Researcher: The target is a DUF4334 domain-containing protein from Mycobacterium xenopi.

Target sequence: MNDALARKKFTEFKERSDRISDTALDEYWASLTPATIADMIGEWQGGEFDTGHRMNGRLEKARWFGKTFNSATDVQPLVCLDADGNKFSNVEMGKGEASLWMEEFRGEITATMVYDGQPVHDHFKKIDDHAVMGIMNGKGVLDNGRYYYFYLERV

Starting minibinder: MEEREILKRYIRGVRFQIHRFRKMLRRALRDSGGKITPEVIEDFFEGLELVIPAIRNLFKYLIKLIKKYLGKG

This is the structural model for those sequences.
Amino acid sequence: MNDALARKKFTEFKERSDRISDTALDEYWASLTPATIADMIGEWQGGEFDTGHRMNGRLEKARWFGKTFNSATDVQPLVCLDADGNKFSNVEMGKGEASLWMEEFRGEITATMVYDGQPVHDHFKKIDDHAVMGIMNGKGVLDNGRYYYFYLERV
Amino acid sequence: MEEREILKRYIRGVRFQIHRFRKMLRRALRDSGGKITPEVIEDFFEGLELVIPAIRNLFKYLIKLIKKYLGKG
């Protein structure tokens, strides 16, 4: 899938007000290019795709802003906003911070963020130079067989 | 960094929080069947708590620019 079509579909999913089917997001994921660690470096604001997963809405209420990848070994997965709108790395919520690895997921090798203190692996695929799609994986994260789907956009 | 680019970043920050506010409120209304419940009201104010600081930060930068142009006269 080329970047223009990937961007168009991203915008459509991002603007949905109803729940999105897991099937539609899995087909979209399959169509994207695997992300590299270099693709992930920088500051990103975050959002989610609402499929009805138990996580849906929770990061917003926790004032989650996004993720910052300074290097493969220096990753702030849960940058949040305080009451004044200032950013901080919420190490309490994340049980530490994170690092980046190249991991196999669904038959593809892609950039994956691994939390320091919990068995959570966030896999990434590239939408374009300014956005990536994420899927949260790990022991105990599935909600009735469902993944949590999210996205990051460059700041 | 060019002042125009800094201003664009603050404007994008406001747009980001407005988008998130809209999503929070739409989800709350969907879950309530379209009715104004205490939960919908709570999510409305929680969403505003995200938007207000972004707007305040944009205004702080605009005031800084105004002072720069007037204070150098």
């Amino acid at each position: 899938m080329n970047d223009a079509l990937a961007r168009k579909k991203f915008t459509e999913f991002k603007e949905r007000s109803d729940r999105i089917s897991d099937t539609a997001l899995d087909e979209y994921w399959a169509s994207l290019t695997p992300a590299t660690i270099a693709d992930m470096i920088g500051e990103w604001q975050g959002g989610e795709f609402d499929t009805g997963h138990r996580m849906n809405g929770r990061l917003e209420k926790a004032r989650w802003f996004g993720k910052t990848f300074n290097s493969a070994t220096d990753v702030q997965p849960l940058v949040c906003l305080d009451a004044d709108g200032n950013k901080f790395s919420n190490v309490e919520m994340g049980k530490g911070e994170a690092s980046l690895w190249m991991e196999e997921f669904r038959g593809e090798i892609t950039a994956t963020m691994v939390y320091d203190g919990q068995p959570v692996h966030d896999h990434f695929k590239k939408i374009d130079d300014h956005a990536v799609m994420g899927i949260m994986n790990g022991k105990g994260v599935l909600d009735n067989g469902r993944y949590y789907y999210f996205y990051l956009e460059r700041v | 960094m060019e002042e125009r680019e800094i201003l664009k970043r603050y404007i994008r920050g406001v747009r980001f929080q407005i988008h998130r506010f809209r999503k929070m409120l739409r989800r709350a209304l969907r879950d309530s069947g379209g009715k104004i419940t205490p939960e919908v009201i709570e999510d409305f104010f929680e969403g505003l708590e995200l938007v207000i600081p972004a707007i305040r930060n944009l205004f702080k930068y605009l005031i800084k620019l105004i002072k720069k142009y007037l204070g150098k006269g």

Modeller: Every structure and outcome here comes from prediction, not from an assay.

Researcher: What happens with H19N in the binder's first helix and E46T in its second?

Modeller: The mutant is predicted to impair binding. Histidine rests against target K14, and the smaller asparagine loses that contact. Threonine sits closer to target K61 than glutamate does, but the pair is still a net loss.

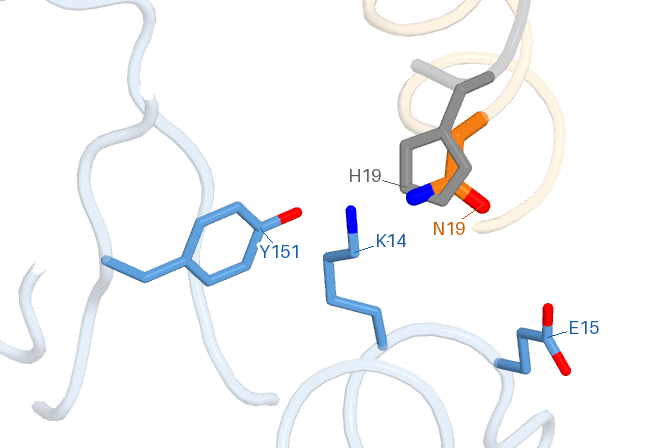
H19N near target K14, E15 and Y151, with the old side chain gray, the new orange and target residues blue. Throughout, dashed lines are the polar contacts of just the one model drawn; the description keeps to bonds found in a majority of the models.

Researcher: And H19L with M24Y, both in the first helix?

Modeller: That is expected to hurt badly. The original residues lean on target K14 and E60, respectively. The mutant has no reliable placement, so its contacts cannot tell us which mutation is responsible.

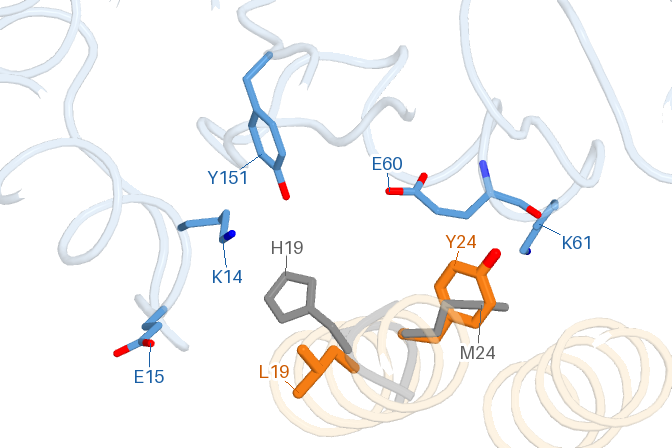
M24Y and H19L with target K14, E15, E60, K61 and Y151.

Researcher: What about D31Y and N57Q, one on each helix?

Modeller: They come out behind in the prediction. Binder position 31 has no lasting contact either way, while the longer glutamine reaches a hydrogen bond with target G85's backbone. These contacts don't explain the decline.

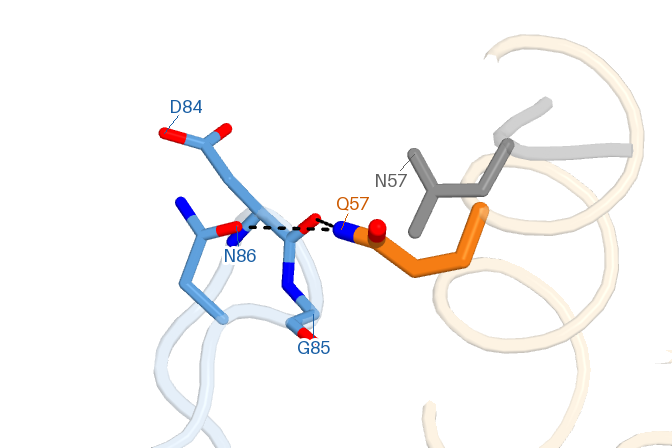
N57Q beside target D84, G85 and N86.

Researcher: How do F16G and R20E fare in the first helix?

Modeller: They are predicted to be very harmful, leaving the binder's position uncertain. Glycine removes a ring lying on target strand residues Q45 and F65. Glutamate replaces an arginine that hydrogen-bonds to the backbone of target G46 and W64. It cannot donate such bonds, and target E60 may repel it.

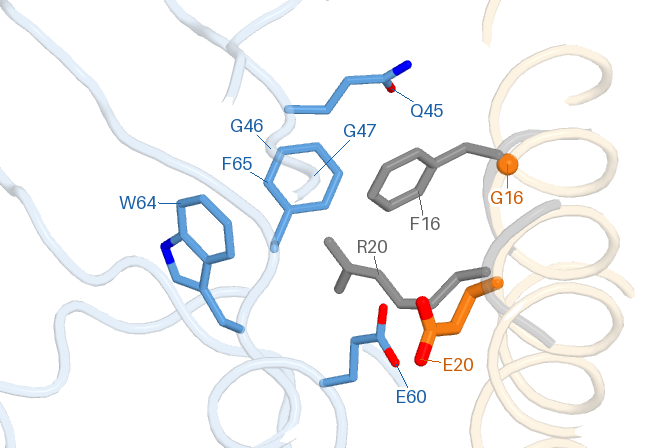
R20E and F16G, laid onto the earlier design's pose, with target Q45, G46, G47, E60, W64 and F65.

Researcher: What do M24R and E46H do?

Modeller: The mutant is expected to be a weaker binder. Arginine keeps methionine's contact with target E60 and bonds to its backbone, while histidine only grazes target K61 and R63. Binder R20 loses its E60 contact and binder D43 its salt bridge to K61, which may outweigh the gains.

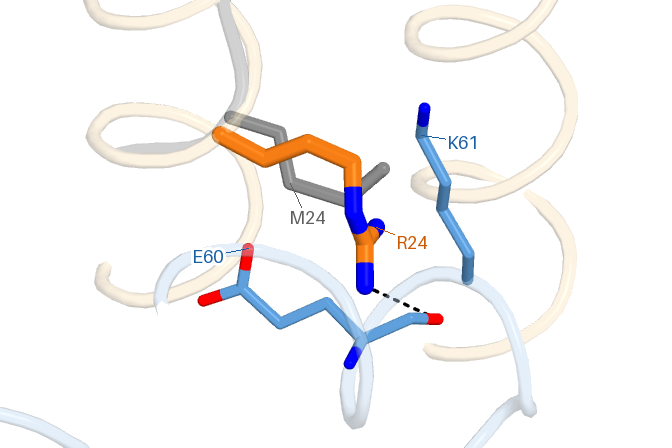
M24R beside target E60 and K61.

Researcher: And E49M with P53A, in the second helix?

Modeller: They are predicted to improve binding, and this becomes the working design. Methionine gives up a salt bridge to target R63, and alanine touches the target loop at G85 more lightly than proline. The contacts don't account for the gain, though removing proline may steady the helix.

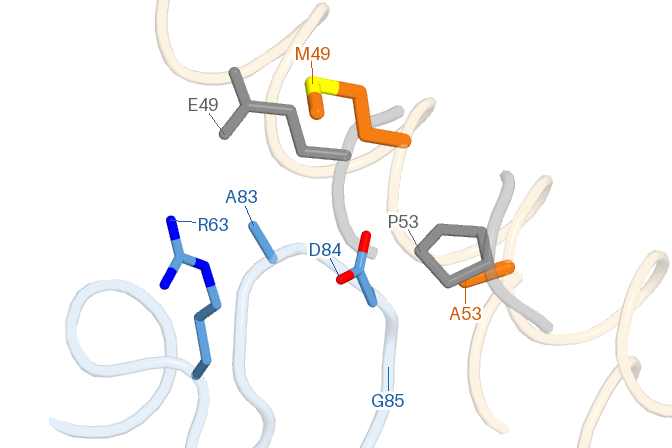
P53A and E49M with target R63, A83, D84 and G85.

Researcher: From there, what about F16S and A53M?

Modeller: They are expected to hurt. Serine hydrogen-bonds to target Q45 but abandons F65, while methionine presses more closely on target D84 and G85. A small polar group may be a poor substitute for the ring's broad surface.

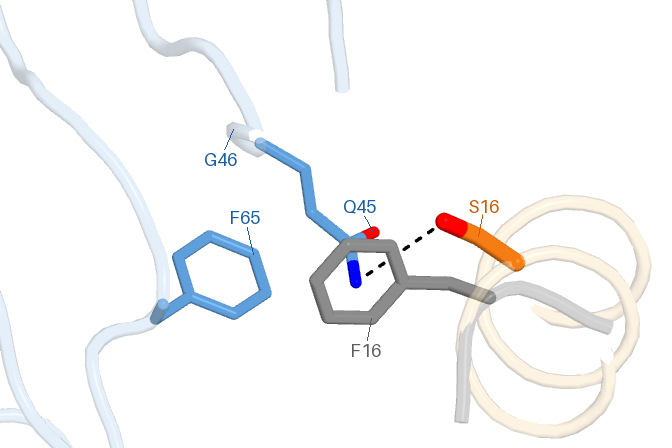
F16S with target Q45, G46 and F65.

Researcher: What if H19N is paired with R20H?

Modeller: That falls far behind in the prediction, with no dependable binding arrangement. H19N's earlier mutant declines less, which casts suspicion on R20H. Histidine is probably too short for arginine's bonds to the backbone of target G46 and W64.

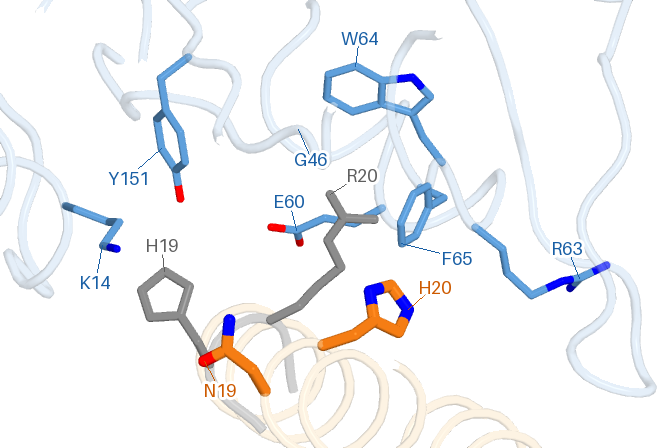
R20H and H19N with target K14, G46, E60, R63, W64, F65 and Y151.

Researcher: And the neighbouring mutations F16Y and Q17R?

Modeller: They are predicted to impair binding severely. Tyrosine keeps the ring contacts and hydrogen-bonds to the backbone of target G46 and F65. Arginine forms a salt bridge with target E60 and lies against L81, which glutamine only brushes. These apparent gains leave the result unexplained.

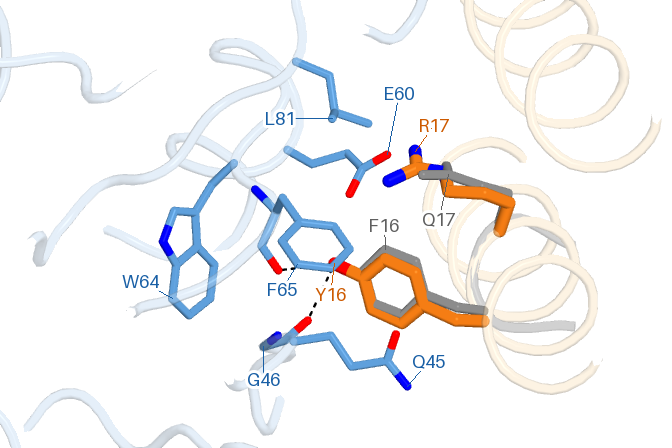
F16Y and Q17R with target Q45, G46, E60, W64, F65 and L81.

Researcher: How about R20M with D43H?

Modeller: The mutant is expected to be a much weaker binder, and its placement is unclear. Methionine has length but cannot donate arginine's hydrogen bonds to the target backbone. Histidine also removes the second helix's negative charge that pairs with target K61.

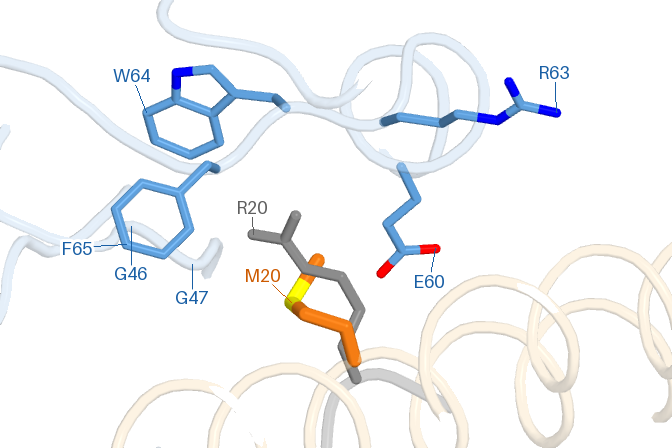
R20M with target G46, G47, E60, R63, W64 and F65.

Researcher: What comes of R9Y, early in the first helix, with N57S?

Modeller: They are predicted to be harmful. Tyrosine keeps the contact with target V155 and hydrogen-bonds to target K87. Serine loses a light touch on target G85, and binder R56 loses its bond to target D84's backbone, so a looser hold on that loop may contribute.

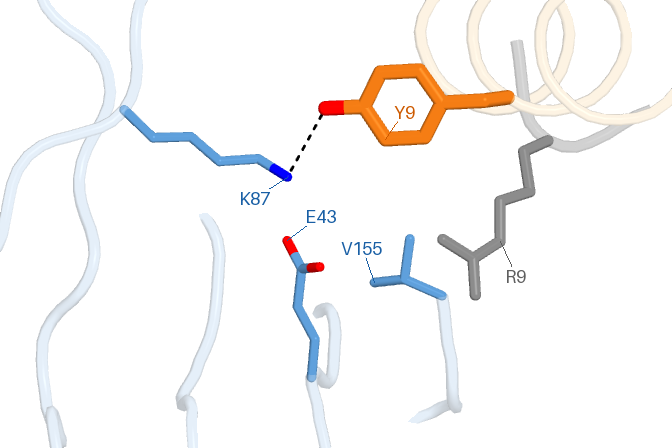
R9Y with target E43, K87 and V155.

Researcher: And H19F with R26Q, along the first helix?

Modeller: They come out ahead in the prediction, and both join the working design. Phenylalanine stays against target K14, where a nonpolar ring may suit lysine's hydrocarbon stem. Glutamine eases away from target S17, and binder A53 and N57 gain contacts with target D84. Neither mutation can take sole credit.

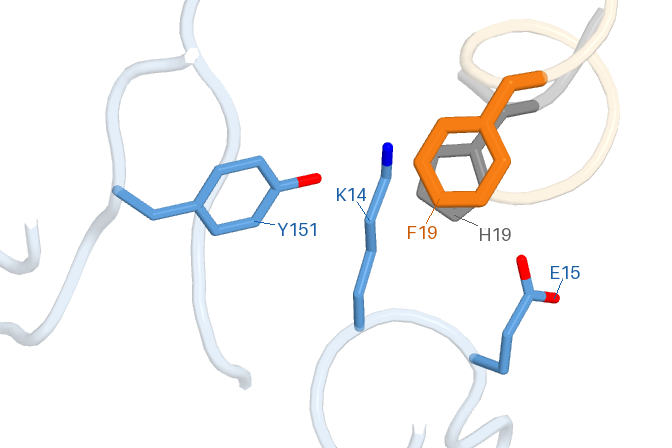
H19F near target K14, E15 and Y151.

Researcher: What about E46N and K60N in the second helix?

Modeller: They are expected to hurt. Binder E46 forms a salt bridge with target R63 in the working design, and the neutral asparagine makes no lasting contact here. Binder position 60 stays off the target, while binder A53 and N57 release target D84.

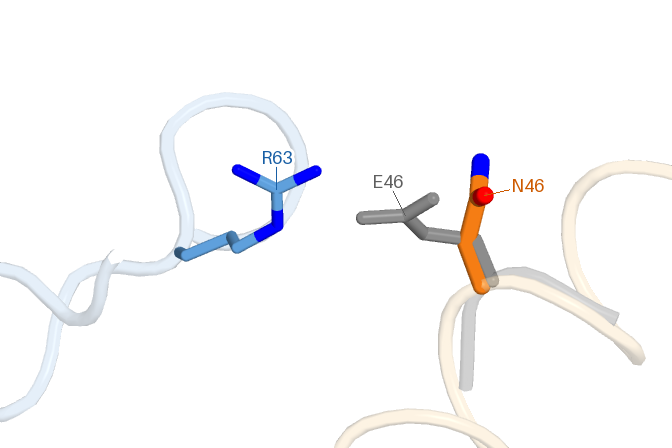
E46N beside target R63.

Researcher: And R22E with M24F?

Modeller: They are predicted to impair binding. Reversing the charge breaks binder R22's salt bridge to target E15, a plausible cost. Phenylalanine covers target K61 as well as E60, but the binder again loses those contacts with target D84.

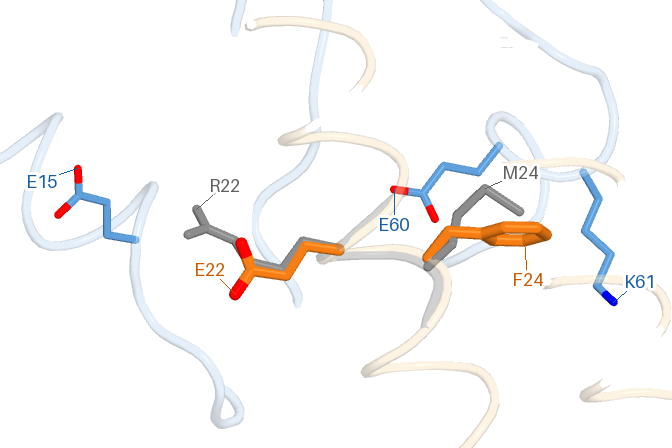
M24F and R22E with target E15, E60 and K61.

Researcher: What happens when E46N accompanies N57S?

Modeller: The pair is predicted to be helpful and enters the working design. Asparagine now lies against target R63, replacing the salt bridge with a hydrogen bond, while serine gives up a bond to target D84's backbone. Binder F16 shifts from target F65 toward G46, Y151 and E153, and binder R27 loses salt bridges to target E48 and D50. Each mutation also appears in a losing mutant, so the benefit seems to depend on context.

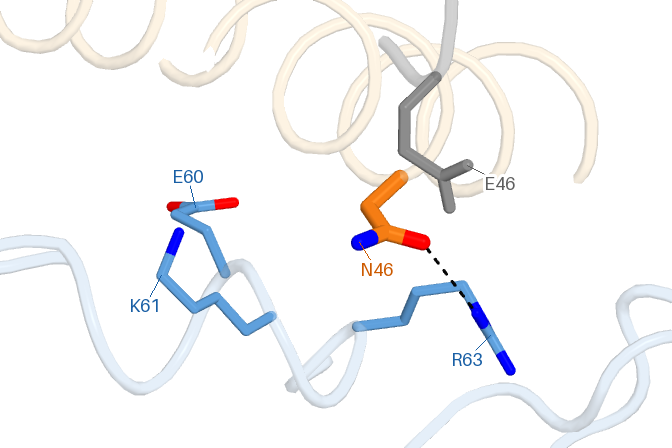
E46N with target E60, K61 and R63.

Researcher: And G13L with F16W, in the first helix?

Modeller: The mutant is expected to be a far weaker binder. Leucine reaches target F65, whereas glycine only skims Q45. Tryptophan contacts target Q45 and F65 but loses G46, Y151 and E153. Binder R20 also loses its backbone bond to target F65, suggesting that the added bulk disturbs the fit.

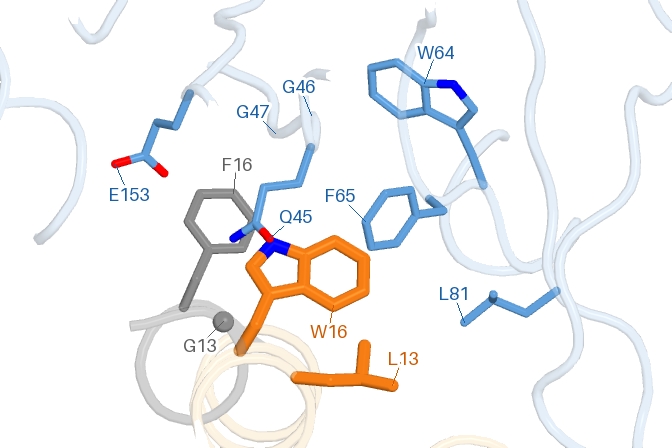
F16W and G13L with target Q45, G46, G47, W64, F65, L81 and E153.

Researcher: Which design is best overall?

Modeller: The one carrying H19F, R26Q, E46N, E49M, P53A and N57S. It comes out far ahead of the start in the prediction, with a confidently modelled interface.

Its sequence is: MEEREILKRYIRGVRFQIFRFRKMLQRALRDSGGKITPEVIEDFFNGLMLVIAAIRSLFKYLIKLIKKYLGKG

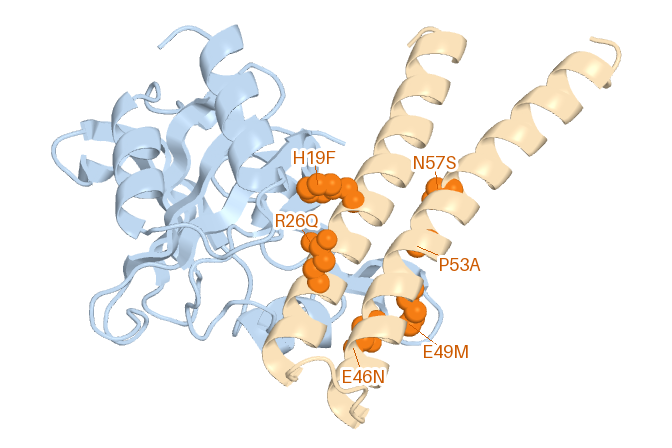
The final complex, with the target pale blue, the binder pale orange and side chains that differ from the start as orange spheres.

Researcher: So what does this target want from a binder?

Modeller: The predictions favor a first helix with phenylalanine at 16, against target Q45, G46, Y151 and E153, and arginine at 20, donating hydrogen bonds to the backbone of target G46, W64 and F65. They also favor phenylalanine at binder position 19 against target K14, and flexible methionine at 24 against target E60.

On the second helix, they favor nonpolar M49, L50 and a small A53 over the target patch spanning R63 to F65, L81 and A83. Around these, binder N46 hydrogen-bonds to target R63, acidic binder E39 and D43 pair with target K61, and binder R56 holds the target loop at D84 and N86.

All the mutations come in pairs, so individual preferences remain inferences. Still, the predictions argue against replacing binder F16, R20 or M24, or making binder R22 acidic. They also discourage chasing extra hydrogen bonds or bulk, since several mutants gain contacts yet are expected to bind more weakly.